The binder covered a surface of an Ltp family lipoprotein from Pseudomonadota made of short helices and the loops that follow them. On this surface, exposed methionines and aromatic rings lie among serines, glutamines and glycines. The binder was an antibody Fv, and its residues are marked VH or VL and numbered sequentially along each chain. All structures and binding effects here were computed rather than measured, and they may be mistaken.

Target: MSRIDYGDISMKFMKIVVTTFLFVSASTWAGDLTGPQNNAARTAKQYLSMSGFSRDGLIQQLSSDAGDGFEISDATVAVDSLNVDWNHQAVKSAKQYLSMMGFSCKGLINQLSSSSGDQFTVEQATHGAKQSGGC

Starting design: VH: QVHLQQSGAELLRPGTSVKMSCKASGYTSTLLVIGWTKQRPGHGLEWIGDINVNDGYTNYNEKFKGKATLTADKSSSTAYMQFSSLTSEDSAIYYCARPRFISPIPVAMDYWGQGTSVTVSS VL: DIILTQDELSNPVTSGESVSISCRSSKSLLLDGGFSLLNWFLQRPGQSPQLLIYLASRRFSGVSDRFSGSGSGTDFTLEISRVKAEDVGVYYCQQFSGKLWTFGGGTKLEIK

Here is the predicted structure of the unmutated complex.
Amino acid sequence: MSRIDYGDISMKFMKIVVTTFLFVSASTWAGDLTGPQNNAARTAKQYLSMSGFSRDGLIQQLSSDAGDGFEISDATVAVDSLNVDWNHQAVKSAKQYLSMMGFSCKGLINQLSSSSGDQFTVEQATHGAKQSGGC
Amino acid sequence: QVHLQQSGAELLRPGTSVKMSCKASGYTSTLLVIGWTKQRPGHGLEWIGDINVNDGYTNYNEKFKGKATLTADKSSSTAYMQFSSLTSEDSAIYYCARPRFISPIPVAMDYWGQGTSVTVSS
Amino acid sequence: DIILTQDELSNPVTSGESVSISCRSSKSLLLDGGFSLLNWFLQRPGQSPQLLIYLASRRFSGVSDRFSGSGSGTDFTLEISRVKAEDVGVYYCQQFSGKLWTFGGGTKLEIK
Repeated sequence: MSRIDYGDISMKFMKIVVTTFLFVSASTWAGDLTGPQNNAARTAKQYLSMSGFSRDGLIQQLSSDAGDGFEISDATVAVDSLNVDWNHQAVKSAKQYLSMMGFSCKGLINQLSSSSGDQFTVEQATHGAKQSGGC
Repeated sequence: QVHLQQSGAELLRPGTSVKMSCKASGYTSTLLVIGWTKQRPGHGLEWIGDINVNDGYTNYNEKFKGKATLTADKSSSTAYMQFSSLTSEDSAIYYCARPRFISPIPVAMDYWGQGTSVTVSS
Repeated sequence: DIILTQDELSNPVTSGESVSISCRSSKSLLLDGGFSLLNWFLQRPGQSPQLLIYLASRRFSGVSDRFSGSGSGTDFTLEISRVKAEDVGVYYCQQFSGKLWTFGGGTKLEIK
């Protein structure tokens, strides 16, 4: 204990902490996206303008080989950064379905919430179906 | 793998009717829509109509209303198209195809049946 | 109603060359978000149509990168680089609008 002076270690840690803190502060920005993440977010906004999407459906569209081919981790960060109202997206999707084809209330909820469909949560799908007039 | 299997070739007389089928297999989606096209020899593709197999909802090209009748059997994942009052102009290959949806917009016809050849001769 | 117009290729194409196929729409196919709802298909002799490109520029899964789509609104182009014998057939553009499915008249590709 006395060989390792807490004051002396504190001064060395303070210099290391200040240097490390300066490097960390210089190399990281709060809330910044990487280049690929910014590209994914821009593309996500384009999709959300075109159609209603669930969170998982949008990530899948961005990251699939048949889609845009973004890394799943980049697509996930990008989508979550947009703070999307997924209940509103479910309403948008429900209205778009009802404008093009017939659905029963149960059928619409199933299409919106199915893992092989639109991948909304059941709560989001139910909200969308009710607010669109499908229920 | 999604597969669309169409019924076999038909040789028919004018004034009769024909009913052809398109059976979907290997799909896991809760939404199955089947679209139908006509292709006369040496001609392009012409949309006839489509049907939601799950609830029977139909859309028709106005040109084919009264000529074509689309039906479906949900339990067998099969769509049917019936043509009435056949003429030589109905001689064509008829394809079924499935639209791919990007929630909920149809964006592409990603799977096609092999075609049903219909020949109407006097 | 929307009319899709495709030009004919004037001559057969030499194997290994590039070719451009055009499609023009009588009305804009532009969607919100900057996408255009236009598809490209290839129909090889004696075969069903197969999807190449969707949303004007998105290559379908398994389609060679020799195929690329471009354009927006009313004017669209399919480019085929290093044309091969397997590319022979008729190319169709197609759109969905107002619950209507519309095909272009087709563009025949032949190799000399």

In the starting model, CDR-H3 lay across the middle of the site, against target M50 to F53 on one side and Q96 to M101 on the other. CDR-L1 covered the helix carrying target Q46, Y47 and M50, while VL R58 formed a salt bridge with target D68. CDR-H1 and CDR-H2 reached target Q111 and the loop around G102. Each design made one change to the current lead, which at first was the starting design.

## Design 1: VL D32Y

Judged against the current lead, VL D32Y was predicted to diminish binding greatly. The aspartate, in CDR-L1, had rested against target S49. With tyrosine there, the complex could not be modelled reliably, so there were no new contacts to interpret. A large ring may have been hard to fit beside this helix. The aspartate stayed.

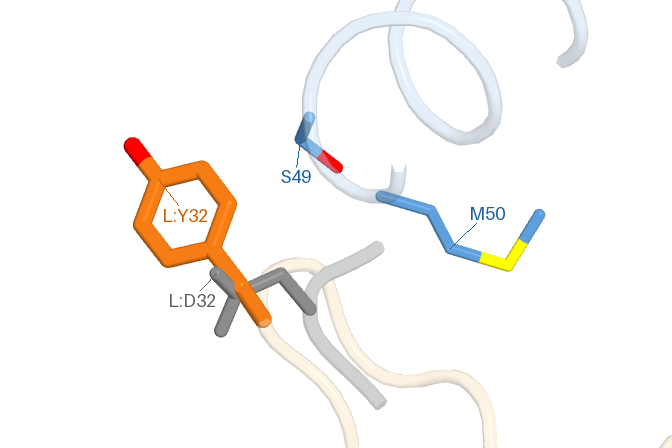
VL D32Y is shown near target S49 and M50, with the old side chain in gray, the new one in orange and target residues in blue. Throughout, dashed lines are the polar contacts of just the one model drawn; the text goes by what most predictions agree on, which may be fewer bonds.

## Design 2: VH D55Y

The design carrying VH D55Y outperformed the current lead in predicted binding. The aspartate, in CDR-H2, had only grazed target G102 and F103. Tyrosine lay against F103 and G107, and the binder shifted its position on the target. An aromatic ring suits such a spot, since it can meet a phenylalanine and lie close to a helix where glycine leaves the backbone exposed. That probably contributed to the gain, though the shift may also have mattered. This design became the current lead.

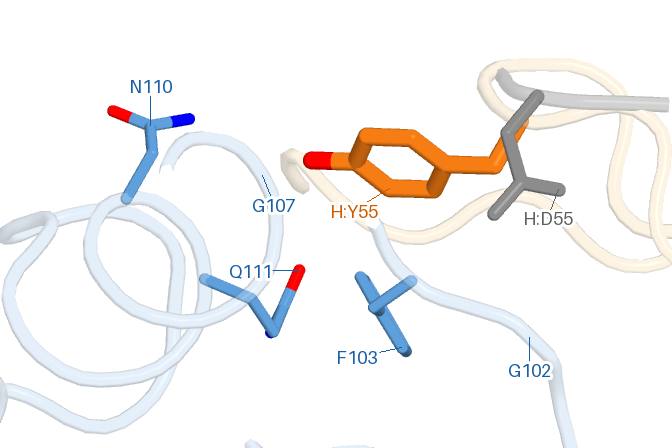
VH D55Y is shown with target G102, F103, G107, N110 and Q111, with the old binder laid onto the new pose.

## Design 3: VH Y55K

Placed in the current lead, VH Y55K appeared unfavorable to predicted binding. Lysine made no lasting contact where the tyrosine had covered target F103 and G107, and the binder shifted again. VL Y54 picked up contacts with target Q61 and A66, but VH T30 came away from target S116, and VH I102 from target Y47 and Q61. With both aspartate and lysine faring worse than tyrosine, this patch seemed to prefer a broad, largely nonpolar ring to a charge of either sign. Tyrosine was retained.

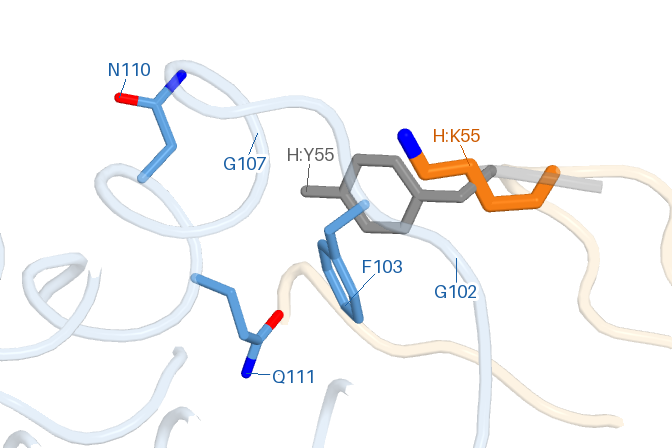
VH Y55K is shown with target G102, F103, G107, N110 and Q111.

## Design 4: VH P106S

The VH P106S change severely compromised predicted affinity for the target. The proline, in CDR-H3, had sat against target M100, and the serine version yielded no trustworthy model of the complex. Proline offers a nonpolar ring to a methionine and also restricts the backbone of its own loop. Serine does neither, so either loss could have been responsible. The change was dropped.

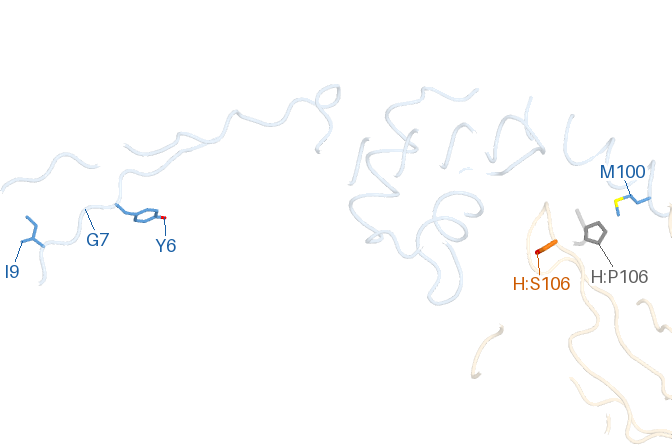
VH P106S is shown with target Y6, G7, I9 and M100.

## Design 5: VL K99Y

Following VL K99Y, predicted binding was essentially unaltered. In the current lead, this CDR-L3 lysine leaned against target M100, and tyrosine did the same. Both the lysine's carbon chain and an aromatic ring can provide a surface for methionine, so the swap seemed to trade one contact for its equivalent. The positive charge did not appear necessary. The current lead was kept.

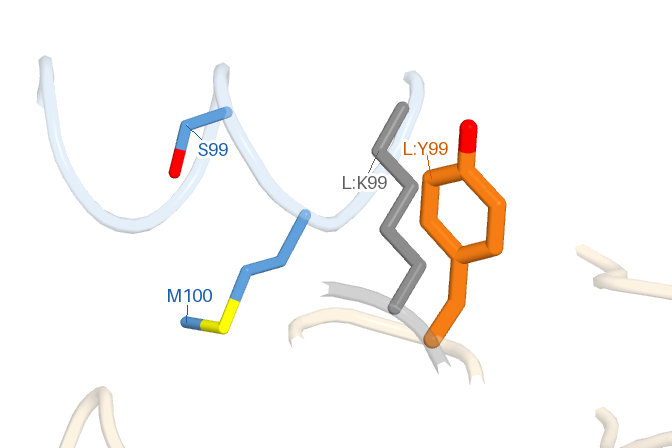
VL K99Y is shown with target S99 and M100.

## Design 6: VL D32N

In this binder, VL D32N did not appreciably alter predicted binding. Asparagine rested against target S49 just as aspartate had. Elsewhere, the backbone of VH T28 gained a hydrogen bond to target S116, while VH T30 lost its packing against that residue. Asparagine is nearly the same size as aspartate but neutral, which suggested that shape mattered more here than charge. The change was not carried forward.

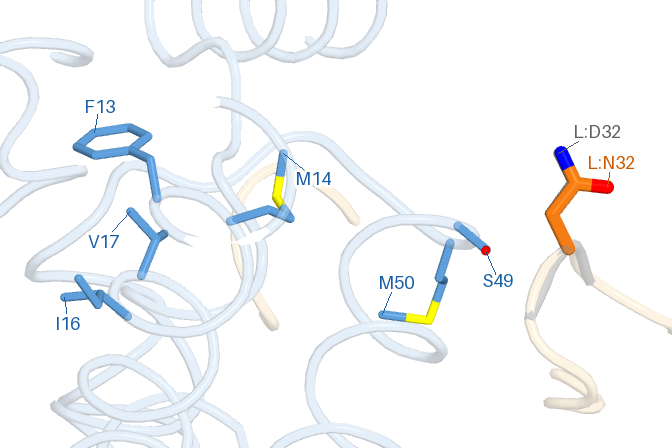
VL D32N is shown with target F13, M14, I16, V17, S49 and M50.

## Design 7: VL K99N

Compared with the current lead, VL K99N conferred improved binding in the prediction. Asparagine kept the lysine's contact with target M100 and added a hydrogen bond to the backbone of target S99. VH N59 also gained a hydrogen bond, to the backbone of target M100.

Backbone carbonyls at the end of a helix often lack partners, and a short amide is well suited to supply one. The starting model had shown lysine bonding to S99 too, but the current lead had not, so asparagine may hold that bond more dependably. Since tyrosine had offered packing alone without a gain, the polar contacts were the likelier explanation. This design became the current lead.

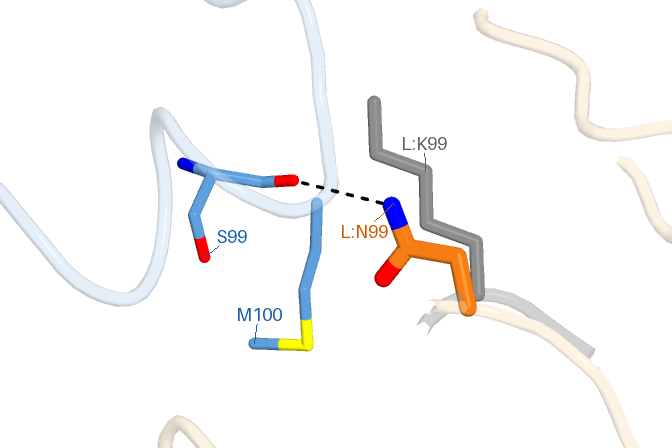
VL K99N is shown with target S99 and M100.

## Design 8: VL D32G

The design with VL D32G underperformed the current lead in predicted binding. Where aspartate had been seated against target S49, glycine only brushed Q46, S49 and M50. VH I105 also lost its contact with target M50. Removing the side chain probably took away some support at this helix and may have loosened CDR-L1. Taken with the tyrosine and asparagine results, this pointed to a modest polar side chain as the best fit among those tried. Aspartate remained.

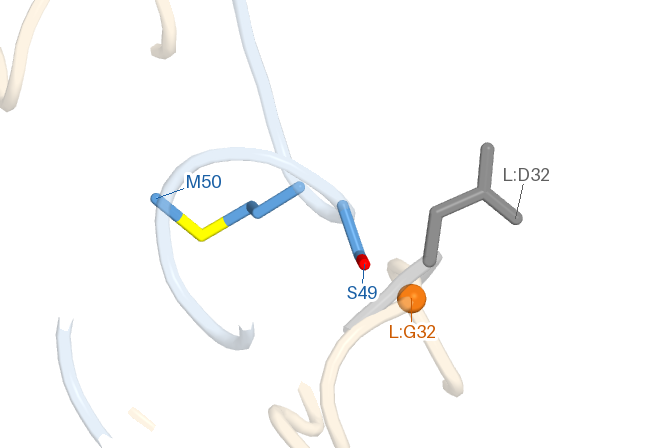
VL D32G is shown with target S49 and M50.

## Design 9: VH I105W

VH I105W appeared strongly unfavorable to predicted binding. Like the isoleucine it replaced in CDR-H3, tryptophan lay against target M50 and S51, and it added a hydrogen bond to the M50 backbone. However, VH N59 lost its bond to the backbone of target M100, VL N99 came off M100, and VH F101 came off target M101. The bulky ring may have pushed the binder away from that neighboring pair of methionines, so that a local gain came at a wider cost. Isoleucine was kept.

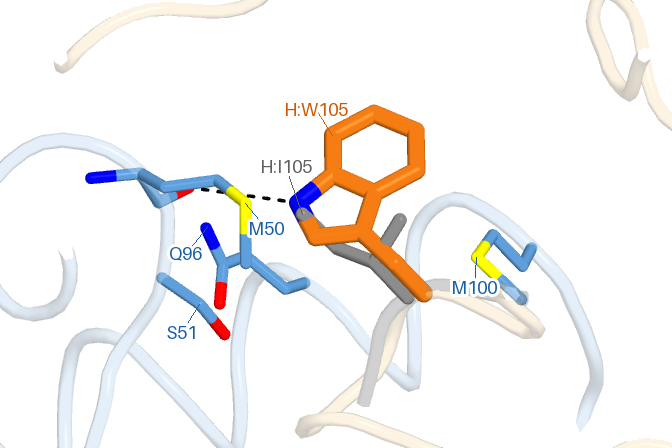
VH I105W is shown with target M50, S51, Q96 and M100.

## Design 10: VH P104A

The VH P104A change boosted predicted affinity. This CDR-H3 proline had contacted target Q96 and Y97, whereas alanine kept only Y97. The gains appeared next door, where VH S103 formed hydrogen bonds to target S51 and the G52 backbone and settled against F53. A smaller, less constrained residue may have let the tip of CDR-H3 fit this target loop better. The design became the current lead.

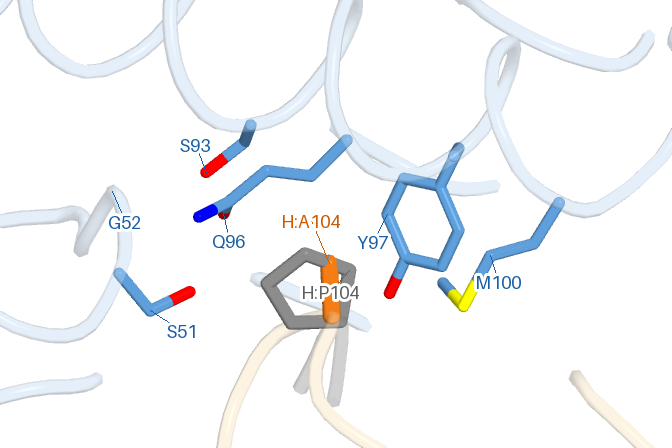
VH P104A is shown with target S51, G52, S93, Q96, Y97 and M100.

## Design 11: VH T28M

After VH T28M, predicted binding stayed about the same. Threonine, in CDR-H1, had made only glancing contact with target S116, and methionine did no more. At this edge of the interface, the longer nonpolar side chain apparently found nothing to cover. The change was set aside.

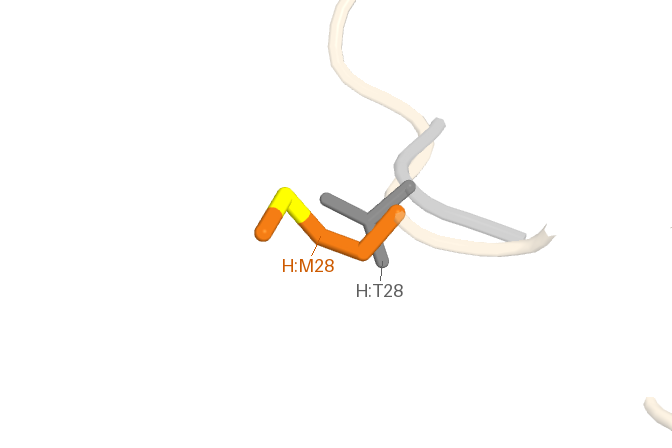
VH T28M is shown with no target residue close enough to be drawn.

## Design 12: VH S103G

In the current lead, VH S103G strengthened predicted binding. The serine had hydrogen-bonded to target S51 and the G52 backbone and had rested against F53. Glycine only skimmed these residues, along with target Y97 and D118, and VH I102 also lost contact with F53. In exchange, the backbone of VH A104 formed a hydrogen bond to target S51, and VH L31 met target Y97.

The contacts alone did not clearly explain the improvement. Glycine's small size and flexibility may have let the loop approach the target with its own backbone. The new bond could also draw on the earlier change, since alanine has a backbone NH that proline lacks. This design became the current lead.

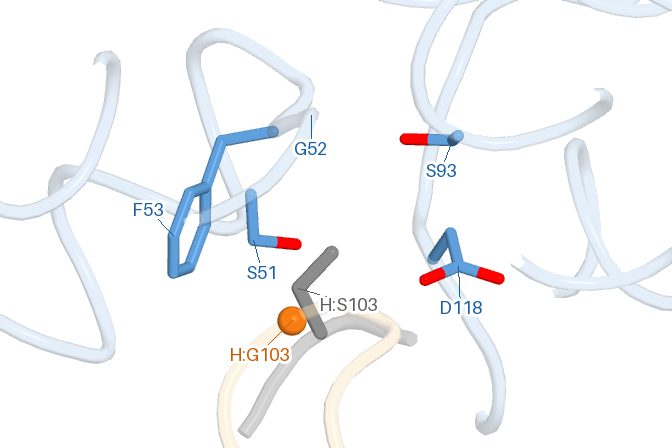
VH S103G is shown with target S51, G52, F53, S93 and D118.

## Design 13: VH S29Y

Relative to the current lead, VH S29Y conferred no real change in predicted binding. The CDR-H1 serine had scarcely reached target S116. Tyrosine formed hydrogen bonds to target Y97 and Q111 and lay against S116 and G117. These contacts did not account for the flat result, although exposed hydrogen bonds often gain little because they replace bonds to water. Serine was retained.

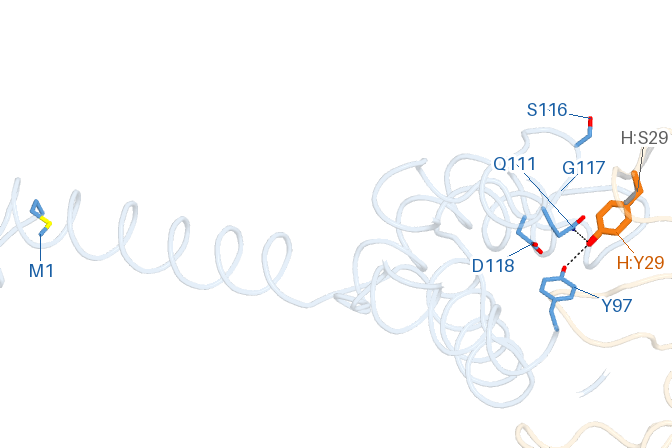
VH S29Y is shown with target M1, Y97, Q111, S116, G117 and D118.

## Design 14: VH Y27W

The VH Y27W design roughly matched the current lead in predicted binding. Neither ring at this CDR-H1 position kept up any contact with the target, so the larger one presumably had nothing to add to the interface. The change was not kept.

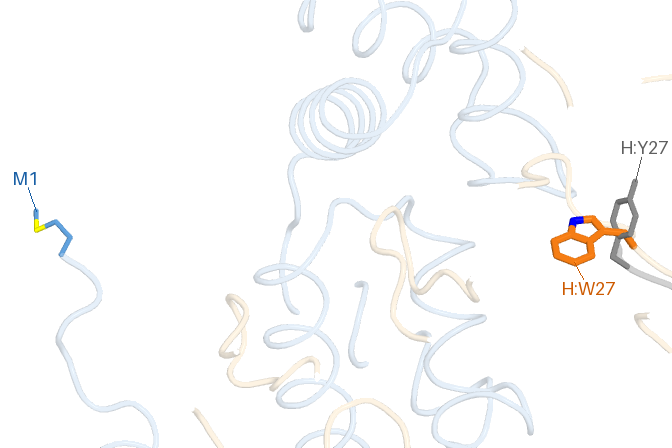
VH Y27W is shown with target M1.

## Design 15: VH T30L

VH T30L seemed inconsequential for predicted binding. Leucine gave up the CDR-H1 threonine's hydrogen bond to target Q111, but preserved both the packing against target S116 and the backbone-to-backbone bond with it. Meanwhile, VH Y55 came against Q111 and hydrogen-bonded to it. The backbone bond did not need a threonine side chain, and the tyrosine may have made up for the lost hydroxyl. Threonine stayed.

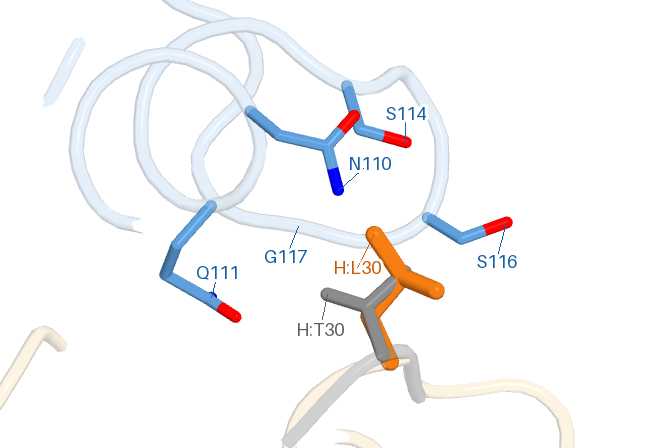
VH T30L is shown with target N110, Q111, S114, S116 and G117.

## Design 16: VL F96Y

The VL F96Y change left predicted affinity about where it was. Phenylalanine, in CDR-L3, had pressed against target M100, while tyrosine made only light contact. VH Y55 also lost its packing against target G107. The added hydroxyl found no evident partner on the target, and the contacts did not show why these losses cost so little. Phenylalanine was retained.

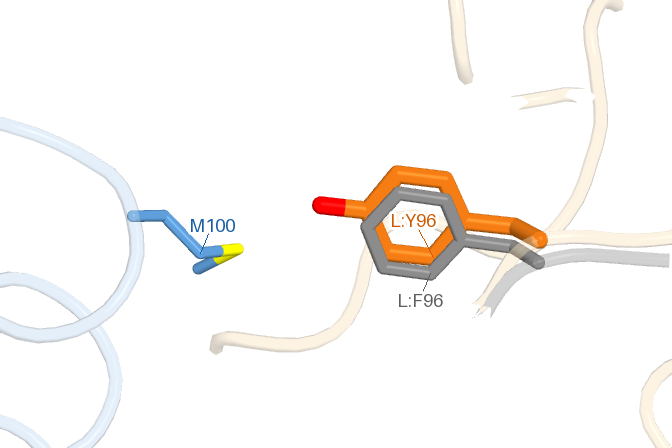
VL F96Y is shown with target M100.

## The final design

The best design overall was design 12, which carried VH D55Y+S103G+P104A and VL K99N. It was predicted to bind far better than the starting design, and its interface was modelled with confidence.

Final design: VH: QVHLQQSGAELLRPGTSVKMSCKASGYTSTLLVIGWTKQRPGHGLEWIGDINVNYGYTNYNEKFKGKATLTADKSSSTAYMQFSSLTSEDSAIYYCARPRFIGAIPVAMDYWGQGTSVTVSS VL: DIILTQDELSNPVTSGESVSISCRSSKSLLLDGGFSLLNWFLQRPGQSPQLLIYLASRRFSGVSDRFSGSGSGTDFTLEISRVKAEDVGVYYCQQFSGNLWTFGGGTKLEIK

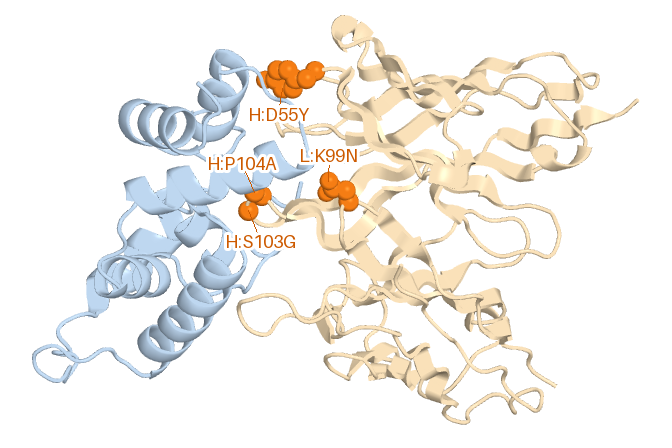
The whole final complex is shown with the target in pale blue, the binder in pale orange and the side chains that differ from the start as orange spheres.

## What this target wants from a binder

The predictions favored nonpolar cover for the target's exposed methionines. In the final model, target M50 was met by VH I102, VH I105, VL L31 and VL F35. Target M100 was met by VH P106, VL F96 and VL N99, and target M101 by VH L31, VH N52 and VH F101. VL R58 added a hydrogen bond to target Y47 and a salt bridge to D68, though it was never varied.

Around this core, the predictions favored an aromatic ring at VH 55 for target F103 and G107, and a short amide at VL 99 for the backbone of target S99. At the tip of CDR-H3 they favored small residues, glycine at VH 103 and alanine at VH 104, with the loop's backbone bonding to target S51. Beside target S49, either aspartate or asparagine suited VL 32.

They argued against tryptophan at VH 105, serine in place of VH P106, a charged residue at VH 55, and either tyrosine or glycine at VL 32. The changes tried from VH 27 to VH 30 were tolerated but brought no predicted gain, even when they added contacts.